The target is a DUF1795 domain-containing protein from Oscillospiraceae.

Target sequence: MIGGNYMLQFAGGRFSAHGVSFTMPDGFYLHDEMFHPFALCCLSPNQRVYITVEIAPDGREVLSGLQALFEENPSLHPASVVRPITVNATRGYDVLYDCNNISYYQARLRFAGGQIVTCIAQCEQQSGMDLRENTAVQALLHTIRAE

Starting nanobody, numbered sequentially rather than by an antibody scheme: QVQLQESGGGLVMTGGSLRLSCAVSGRTSSPKLMAWFRQAPGKEREFVSGMWWDDGSTYSADSVKDRFTISRDKTKNTVYLQMNSLKPEDTAVYYCAASVIDNRALLKYDRFYDYWGQGTQVTVSS

Folding the sequences together gives this model.
């Protein structure tokens, strides 16, 4: 009833909801405080990279949702254009942006069943890390699939 | 740009109640996460209570969950913290925080909130 992760299922090394699944990157561990259904946060062993994943059963247009984010929130500073991506034949969009000394990478994927998966990676801006090219972020992205 | 202004702090006796308010203003349509944090002298800032704005669900730290309630008034764009059965250990500066990024798993993690108020002092005396 109350308590962390009752809506995300964990089986066979995979987290799942709404007919979509993914795995945590090697070496990452769960943030102890997972408080919203259908979402989790994991972090790197040195605690410099946080990755959150949400699986929503439906959602509005992926591109317009990302573009609206910056129009509605001037504190978010785009560090890339919003561009198309394909992950395991699933289409979506991604973007890099900054806010309050934190660097973010966000990818949104739309599955044929209407599910929207949102993956957000973040780290301190001063690290100089390219989150889009981060090996763990890419590894997680490529585990996201329909069941 | 989002601006947050806390009010409602003050001096109260043990067992008393206070209601904190956080007025949200600025150009954003609404934040996605709202939370109260507190910091006592010589201690690290800690999570008190938070809300996922879109669905209105809430979560509070174990130390306050039976005594404090976070709520909102969408028409006034204001978040509240009702604090009951106050104890001396609740003495702290209370901060309202907001994030415009829907990073739902990070409700309790202060380092990733985008906007912060100036804080309001709550003092609970014996």
């Amino acid at each position: 009833m109350i308590g962390g992760n009752y809506m995300l299922q964990f089986a066979g090394g995979r987290f799942s909801a709404h007919g979509v699944s993914f795995t945590m990157p090697d070496g990452f561990y769960l943030h102890d405080e997972m408080f919203h259904p259908f979402a989790l946060c994991c972090l790197s062993p040195n605690q410099r990279v946080y990755i959150t994943v949400e699986i929503a059963p439906d959602g509005r247009e992926v591109l317009s949702g990302l573009q609206a984010l910056f129009e509605e929130n001037p504190s978010l500073h785009p560090a890339s254009v919003v561009r198309p991506i394909t992950v395991n034949a699933t289409r979506g969009y991604d973007v890099l942006y900054d806010c309050n000394n934190i660097s973010y990478y966000q990818a949104r994927l739309r599955f044929a069943g209407g599910q929207i998966v949102t993956c957000i990676a973040q780290c301190e801006q001063q690290s100089g890390m390219d989150l889009r090219e981060n090996t763990a972020v890419q590894a997680l992205l490529h585990t996201i699939r329909a069941e | 740009q989002v601006q947050l202004q806390e009010s409602g702090g003050g001096l109260v006796m043990t067992g008393g109640s206070l209601r904190l308010s956080c007025a949200v203003s600025g150009r954003t349509s609404s934040p996605k996460l709202m939370a109260w944090f507190r910091q006592a002298p010589g201690k690290e800032r800690e999570f008190v209570s938070g809300m996922w704005w879109d669905d209105g669900s809430t979560y509070s730290a174990d130390s306050v969950k039976d005594r404090f309630t976070i709520s909102r008034d969408k028409t006034k764009n204001t978040v509240y913290l009702q604090m009951n059965s106050l104890k001396p250990e609740d003495t702290a500066v209370y901060y309202c925080a907001a994030s415009v990024i829907d990073n739902r798993a990070l409700l309790k993690y202060d380092r990733f909130y985008d906007y912060w108020g100036q804080g309001t002092q709550v003092t609970v005396s014996s």

All structures and effects on binding described here are computed predictions, not laboratory measurements.

## Trial 1: Tyr59

Phenylalanine in place of Tyr59, in the binder's CDR2, is predicted to be neutral. Without the hydroxyl, the ring no longer rests steadily against target Phe35, while binder Leu107 picks up target Met34. The starting sequence remains the working design.

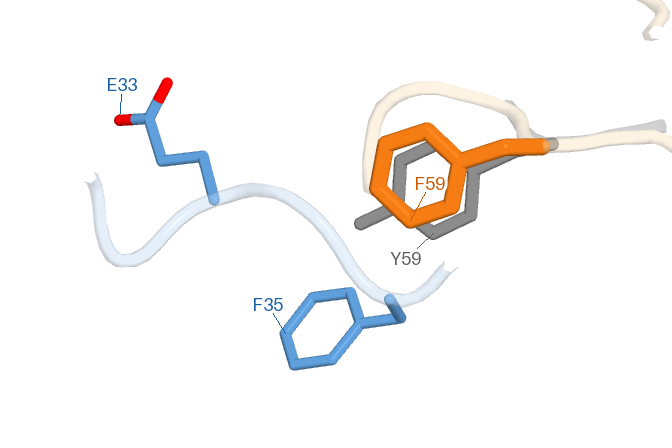
Phenylalanine (orange) in place of Tyr59 (gray), with target Glu33 and Phe35 in blue. The close-ups each come from a single predicted structure, whose polar contacts are dashed; some don't hold up in repeat predictions, and the text doesn't count them.

## Trial 2: Tyr113

Leucine in place of Tyr113, in CDR3, leaves predicted affinity about the same and is not kept. The tyrosine only grazes target Asn100 and the leucine has no lasting contact, so there seems little to lose here.

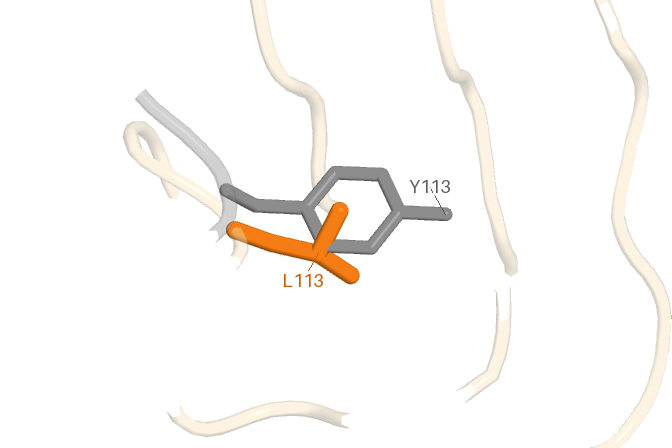
Leucine in place of Tyr113, with no target residue near enough to draw.

## Trial 3: Arg27

Threonine in place of Arg27, in CDR1, is also predicted to be neutral. The arginine has no steady partner, and threonine merely brushes target Glu72. Binder Ser29 gains contact with that glutamate as Thr28 loses a hydrogen bond to its backbone. The working design is unchanged.

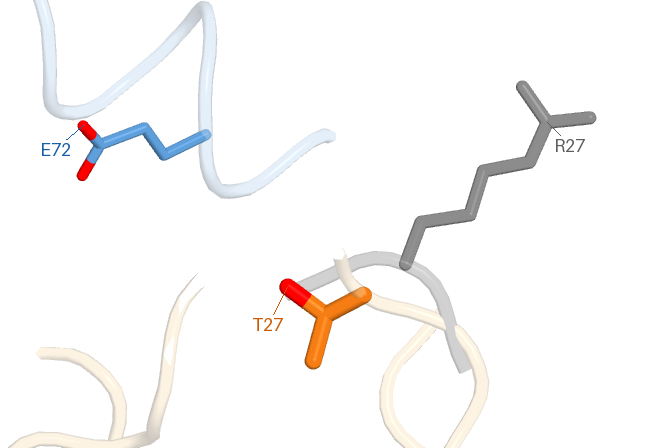
Threonine in place of Arg27, beside target Glu72.

## Trial 4: Ile101

Glutamate in place of Ile101, in CDR3, is predicted to weaken binding greatly. Isoleucine sits against target Leu76, Tyr97 and Tyr104, whereas the glutamate variant cannot be placed reliably on the target. Burying a charge in this hydrophobic patch is probably too costly, and isoleucine stays.

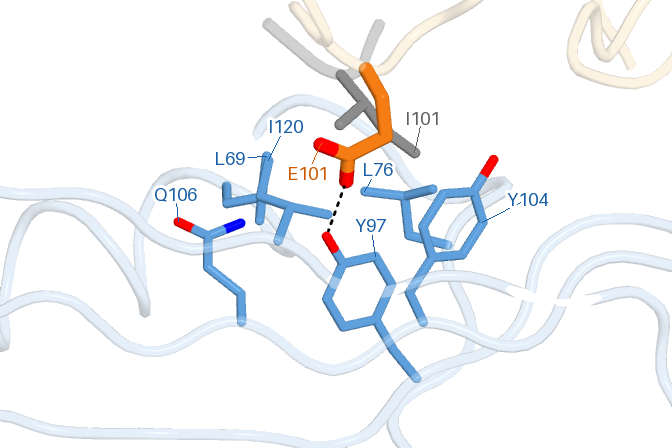
Glutamate in place of Ile101, among target residues including Leu76, Tyr97 and Tyr104.

## Trial 5: Ser99

With arginine in place of Ser99, in CDR3, predicted affinity increases. Serine makes no steady contact, while the longer arginine just reaches target Tyr104 and Gln122. Such light contacts suggest a partly indirect benefit, perhaps from a new salt bridge between binder Asp102 and target Arg108. Arg99 joins the working design.

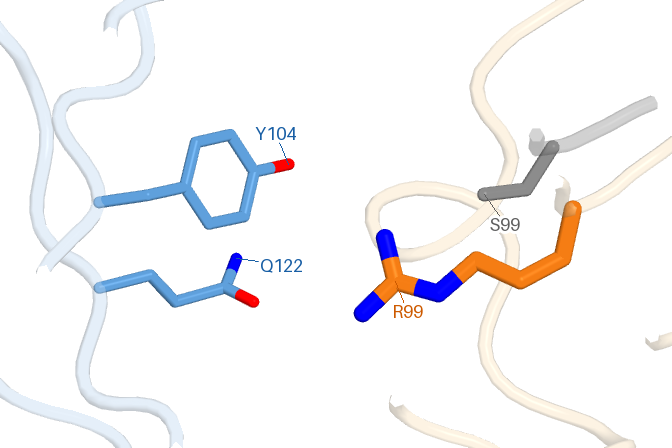
Arginine in place of Ser99, near target Tyr104 and Gln122.

## Trial 6: Trp52

Tyrosine in place of Trp52, in CDR2, is expected to enhance affinity. Tryptophan lies against target His36; tyrosine hydrogen-bonds to that histidine and leans on target Pro37. The binder also shifts, and its Lys32 forms a salt bridge with target Glu72 while the Asp102 bridge disappears, so the gain may not be purely local. Tyr52 is carried forward.

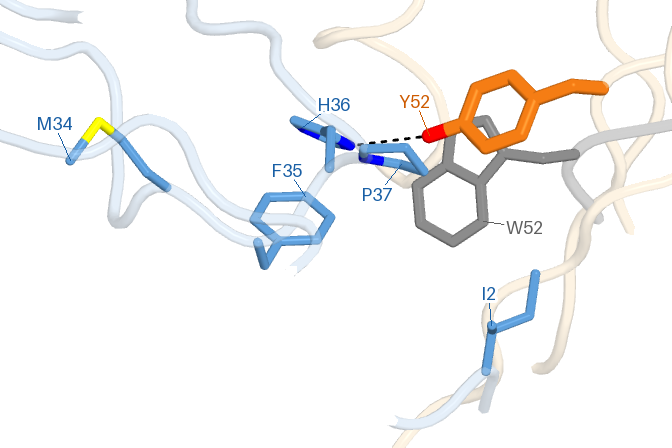
Tyrosine in place of Trp52, alongside target Phe35, His36 and Pro37.

## Trial 7: Leu106

Arginine in place of Leu106, in CDR3, is disfavored by the calculation. Leucine covers Cys41 and Thr52 on the target's strands, but arginine lies against target Met34 instead. The binder moves and loses its Lys32 salt bridge. A long, charged side chain seems a poor match for leucine's site, and the substitution is dropped.

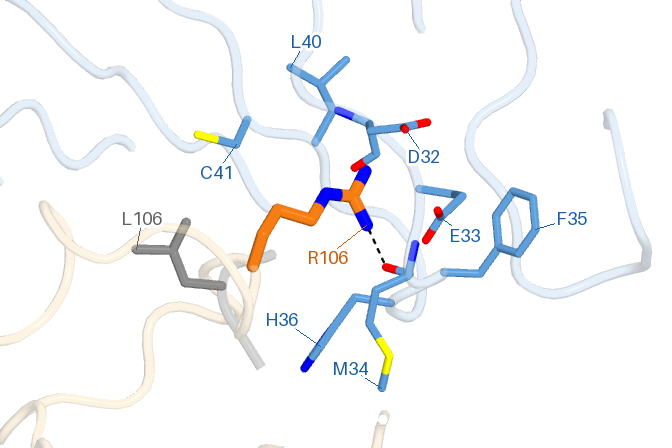
Arginine in place of Leu106, with target residues including Met34 and Cys41.

## Trial 8: Leu106

With histidine in place of Leu106, predicted affinity decreases too. Histidine likewise trades target Cys41 and Thr52 for Met34, with a shifted pose and no Lys32 salt bridge. Two different polar residues behaving alike suggest that this spot prefers an aliphatic side chain. The working design keeps leucine.

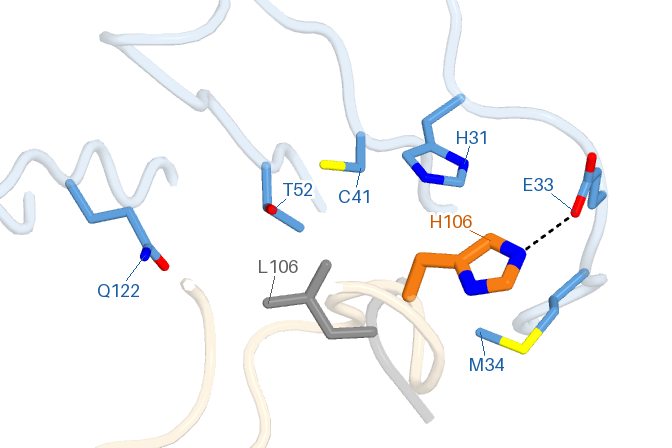
Histidine in place of Leu106, near target Met34, Cys41 and Thr52.

## Trial 9: Asp114

Methionine in place of Asp114, in CDR3, is predicted to strengthen binding greatly. Aspartate only skims target Asn100, whereas methionine settles against target Cys99. Binder Arg104 gains contact with target Phe38, although salt bridges to target Glu54 and Asp32 are lost, as is the hydrogen bond from binder Tyr52.

Exchanging a poorly partnered charge for a flexible hydrophobic side chain plausibly outweighs those losses. Met114 enters the working design.

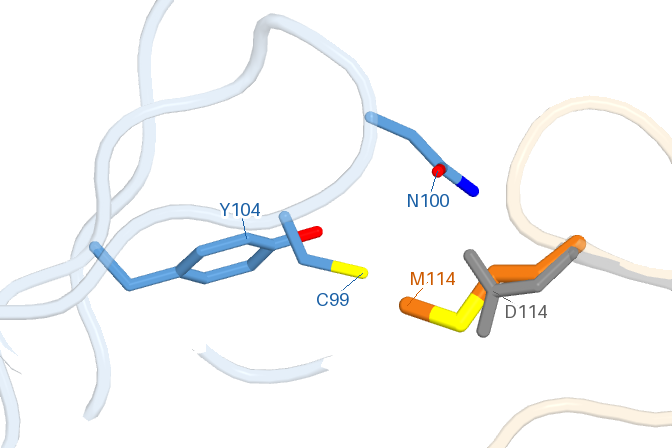
Methionine in place of Asp114, beside target Cys99, Asn100 and Tyr104.

## Trial 10: Ile101

Threonine in place of Ile101 is predicted to be strongly deleterious. Contact with target Leu76, Tyr97 and Tyr104 gives way to contact with target Leu69 as the binder repositions. Threonine is branched like isoleucine and uncharged, but smaller and polar. Together with the glutamate result, this points to a need for hydrophobic bulk, and Ile101 is retained.

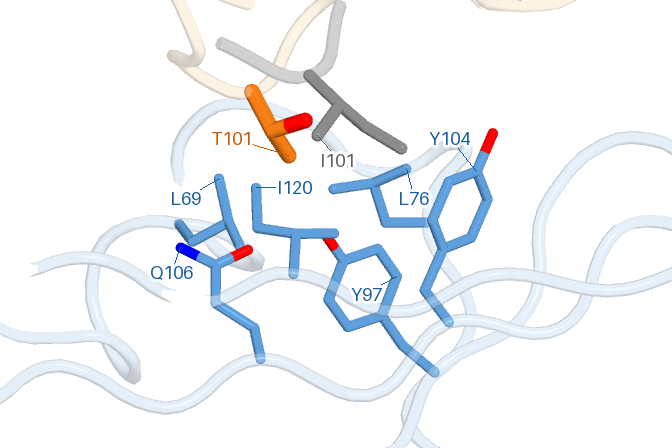
Threonine in place of Ile101, among target Leu69, Leu76, Tyr97 and Tyr104.

## Trial 11: Leu107

Valine in place of Leu107, in CDR3, is expected to reduce affinity. Leucine reaches the ring of target Phe35, and valine, one carbon shorter, apparently cannot. Binder Arg104 also leaves target His36 and Phe38, regaining its salt bridge with Glu54. The substitution is set aside.

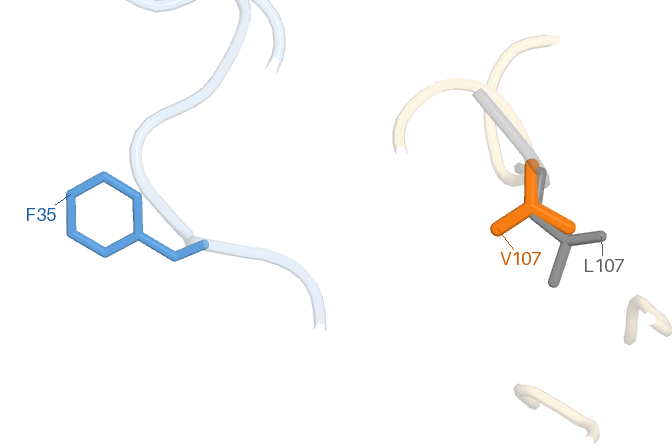
Valine in place of Leu107, with target Phe35.

## Trial 12: Asn103

With serine in place of Asn103, in CDR3, predicted affinity decreases sharply. Asparagine both touches and hydrogen-bonds to target Thr52, while serine makes only glancing contact with target Thr52 and Ile120, and the pose changes. Being polar is probably not enough without the reach to make that bond. Asparagine stays.

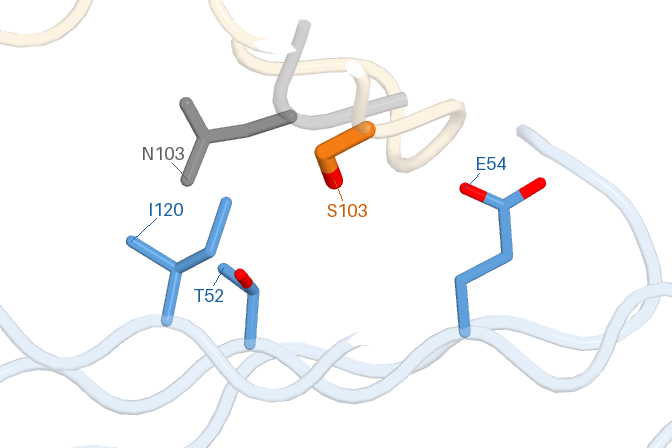
Serine in place of Asn103, near target Thr52, Glu54 and Ile120.

## Trial 13: Ala105

Proline in place of Ala105, in CDR3, is strongly disfavored by the calculation. Proline keeps alanine's contacts with target Ala39, Leu40 and Cys41 and even adds His36 and Thr52. However, neighboring binder Arg104 loses its hold on target His36 and Phe38. The rigid ring may distort or crowd the loop at a cost that extra contacts cannot repay, and the working design keeps alanine.

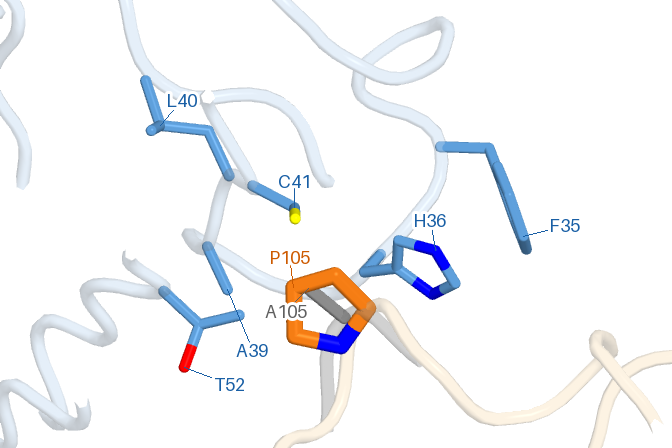
Proline in place of Ala105, with target His36, Ala39, Leu40, Cys41 and Thr52.

## Trial 14: Tyr115

Glutamine in place of Tyr115, at the end of CDR3, is predicted to weaken binding and is not kept. Tyrosine scarcely meets target Ser75 and glutamine has no steady partner, so direct contacts explain little. The effect may travel through the loop, since binder Arg104 again swaps target His36 and Phe38 for a salt bridge with Glu54.

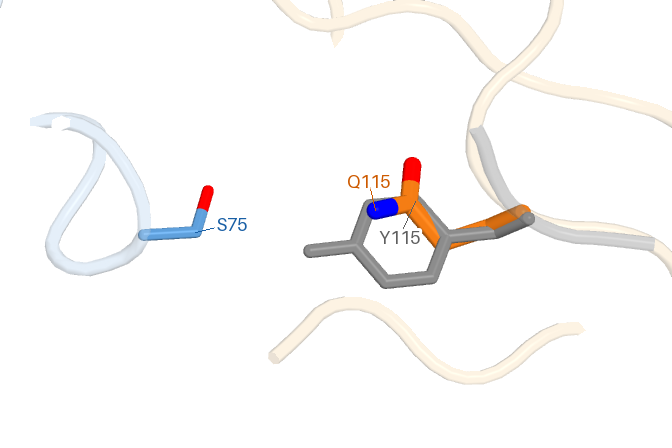
Glutamine in place of Tyr115, near target Ser75.

## Trial 15: Tyr59

Glutamate in place of Tyr59 is expected to reduce affinity greatly. Tyrosine's packing against target Phe35 is replaced by a faint contact with His36, and the binder's Lys32 salt bridge breaks. Phenylalanine lost the same packing without penalty, albeit in the starting design, so the new charge or the missing ring is a likelier cause than that contact alone. Tyrosine is retained.

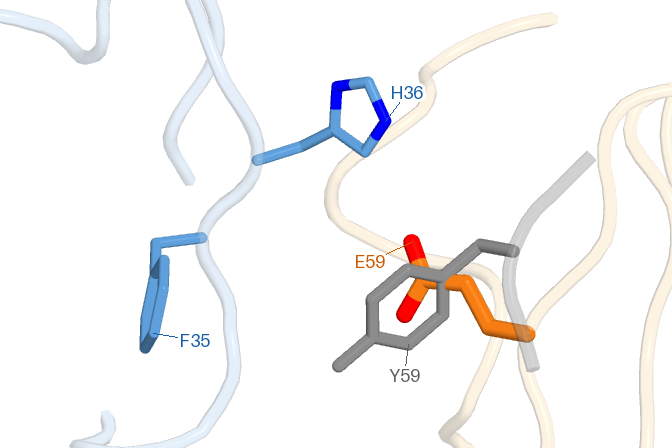
Glutamate in place of Tyr59, beside target Phe35 and His36.

## The final design

The best design overall carries arginine in place of Ser99, tyrosine in place of Trp52 and methionine in place of Asp114. Its predicted affinity is far higher than that of the starting nanobody, and its interface is modelled with confidence.

Final sequence: QVQLQESGGGLVMTGGSLRLSCAVSGRTSSPKLMAWFRQAPGKEREFVSGMYWDDGSTYSADSVKDRFTISRDKTKNTVYLQMNSLKPEDTAVYYCAARVIDNRALLKYDRFYMYWGQGTQVTVSS

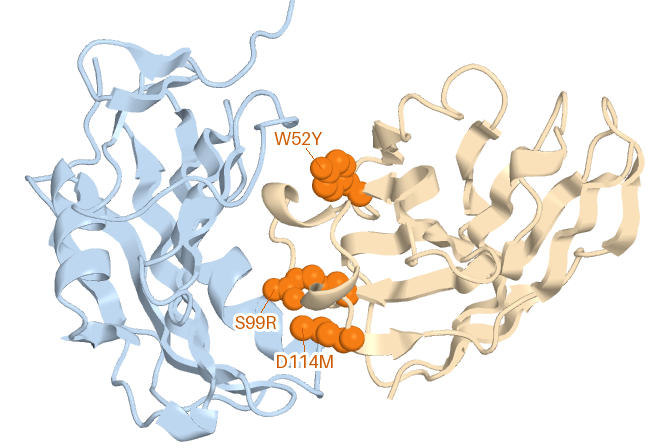
The final complex, with the target in pale blue, the binder in pale orange and the substituted side chains as orange spheres.

## What this target wants

The predictions favor an interface carried mainly by CDR3, with hydrophobic side chains of the right length. Binder Ile101 meets target Leu76, Tyr97 and Tyr104; Leu106 covers target Cys41 and Thr52; Leu107 reaches target Phe35; and Met114 rests on target Cys99. Within that loop, they favor Asn103 for its hydrogen bond to target Thr52, and a small Ala105 beside an Arg104 that lies against target His36 and Phe38.

Around this core, the calculation prefers arginine at binder position 99, tyrosine at 52 and 115, and an aromatic ring at 59. Positions 27 and 113 each tolerate the one substitution tried.

The predictions argue against charged or polar residues at 101 and 106, shorter side chains at 103 and 107, proline at 105 and glutamate at 59. Added contacts or salt bridges alone do not guarantee higher predicted affinity, especially when they displace existing packing.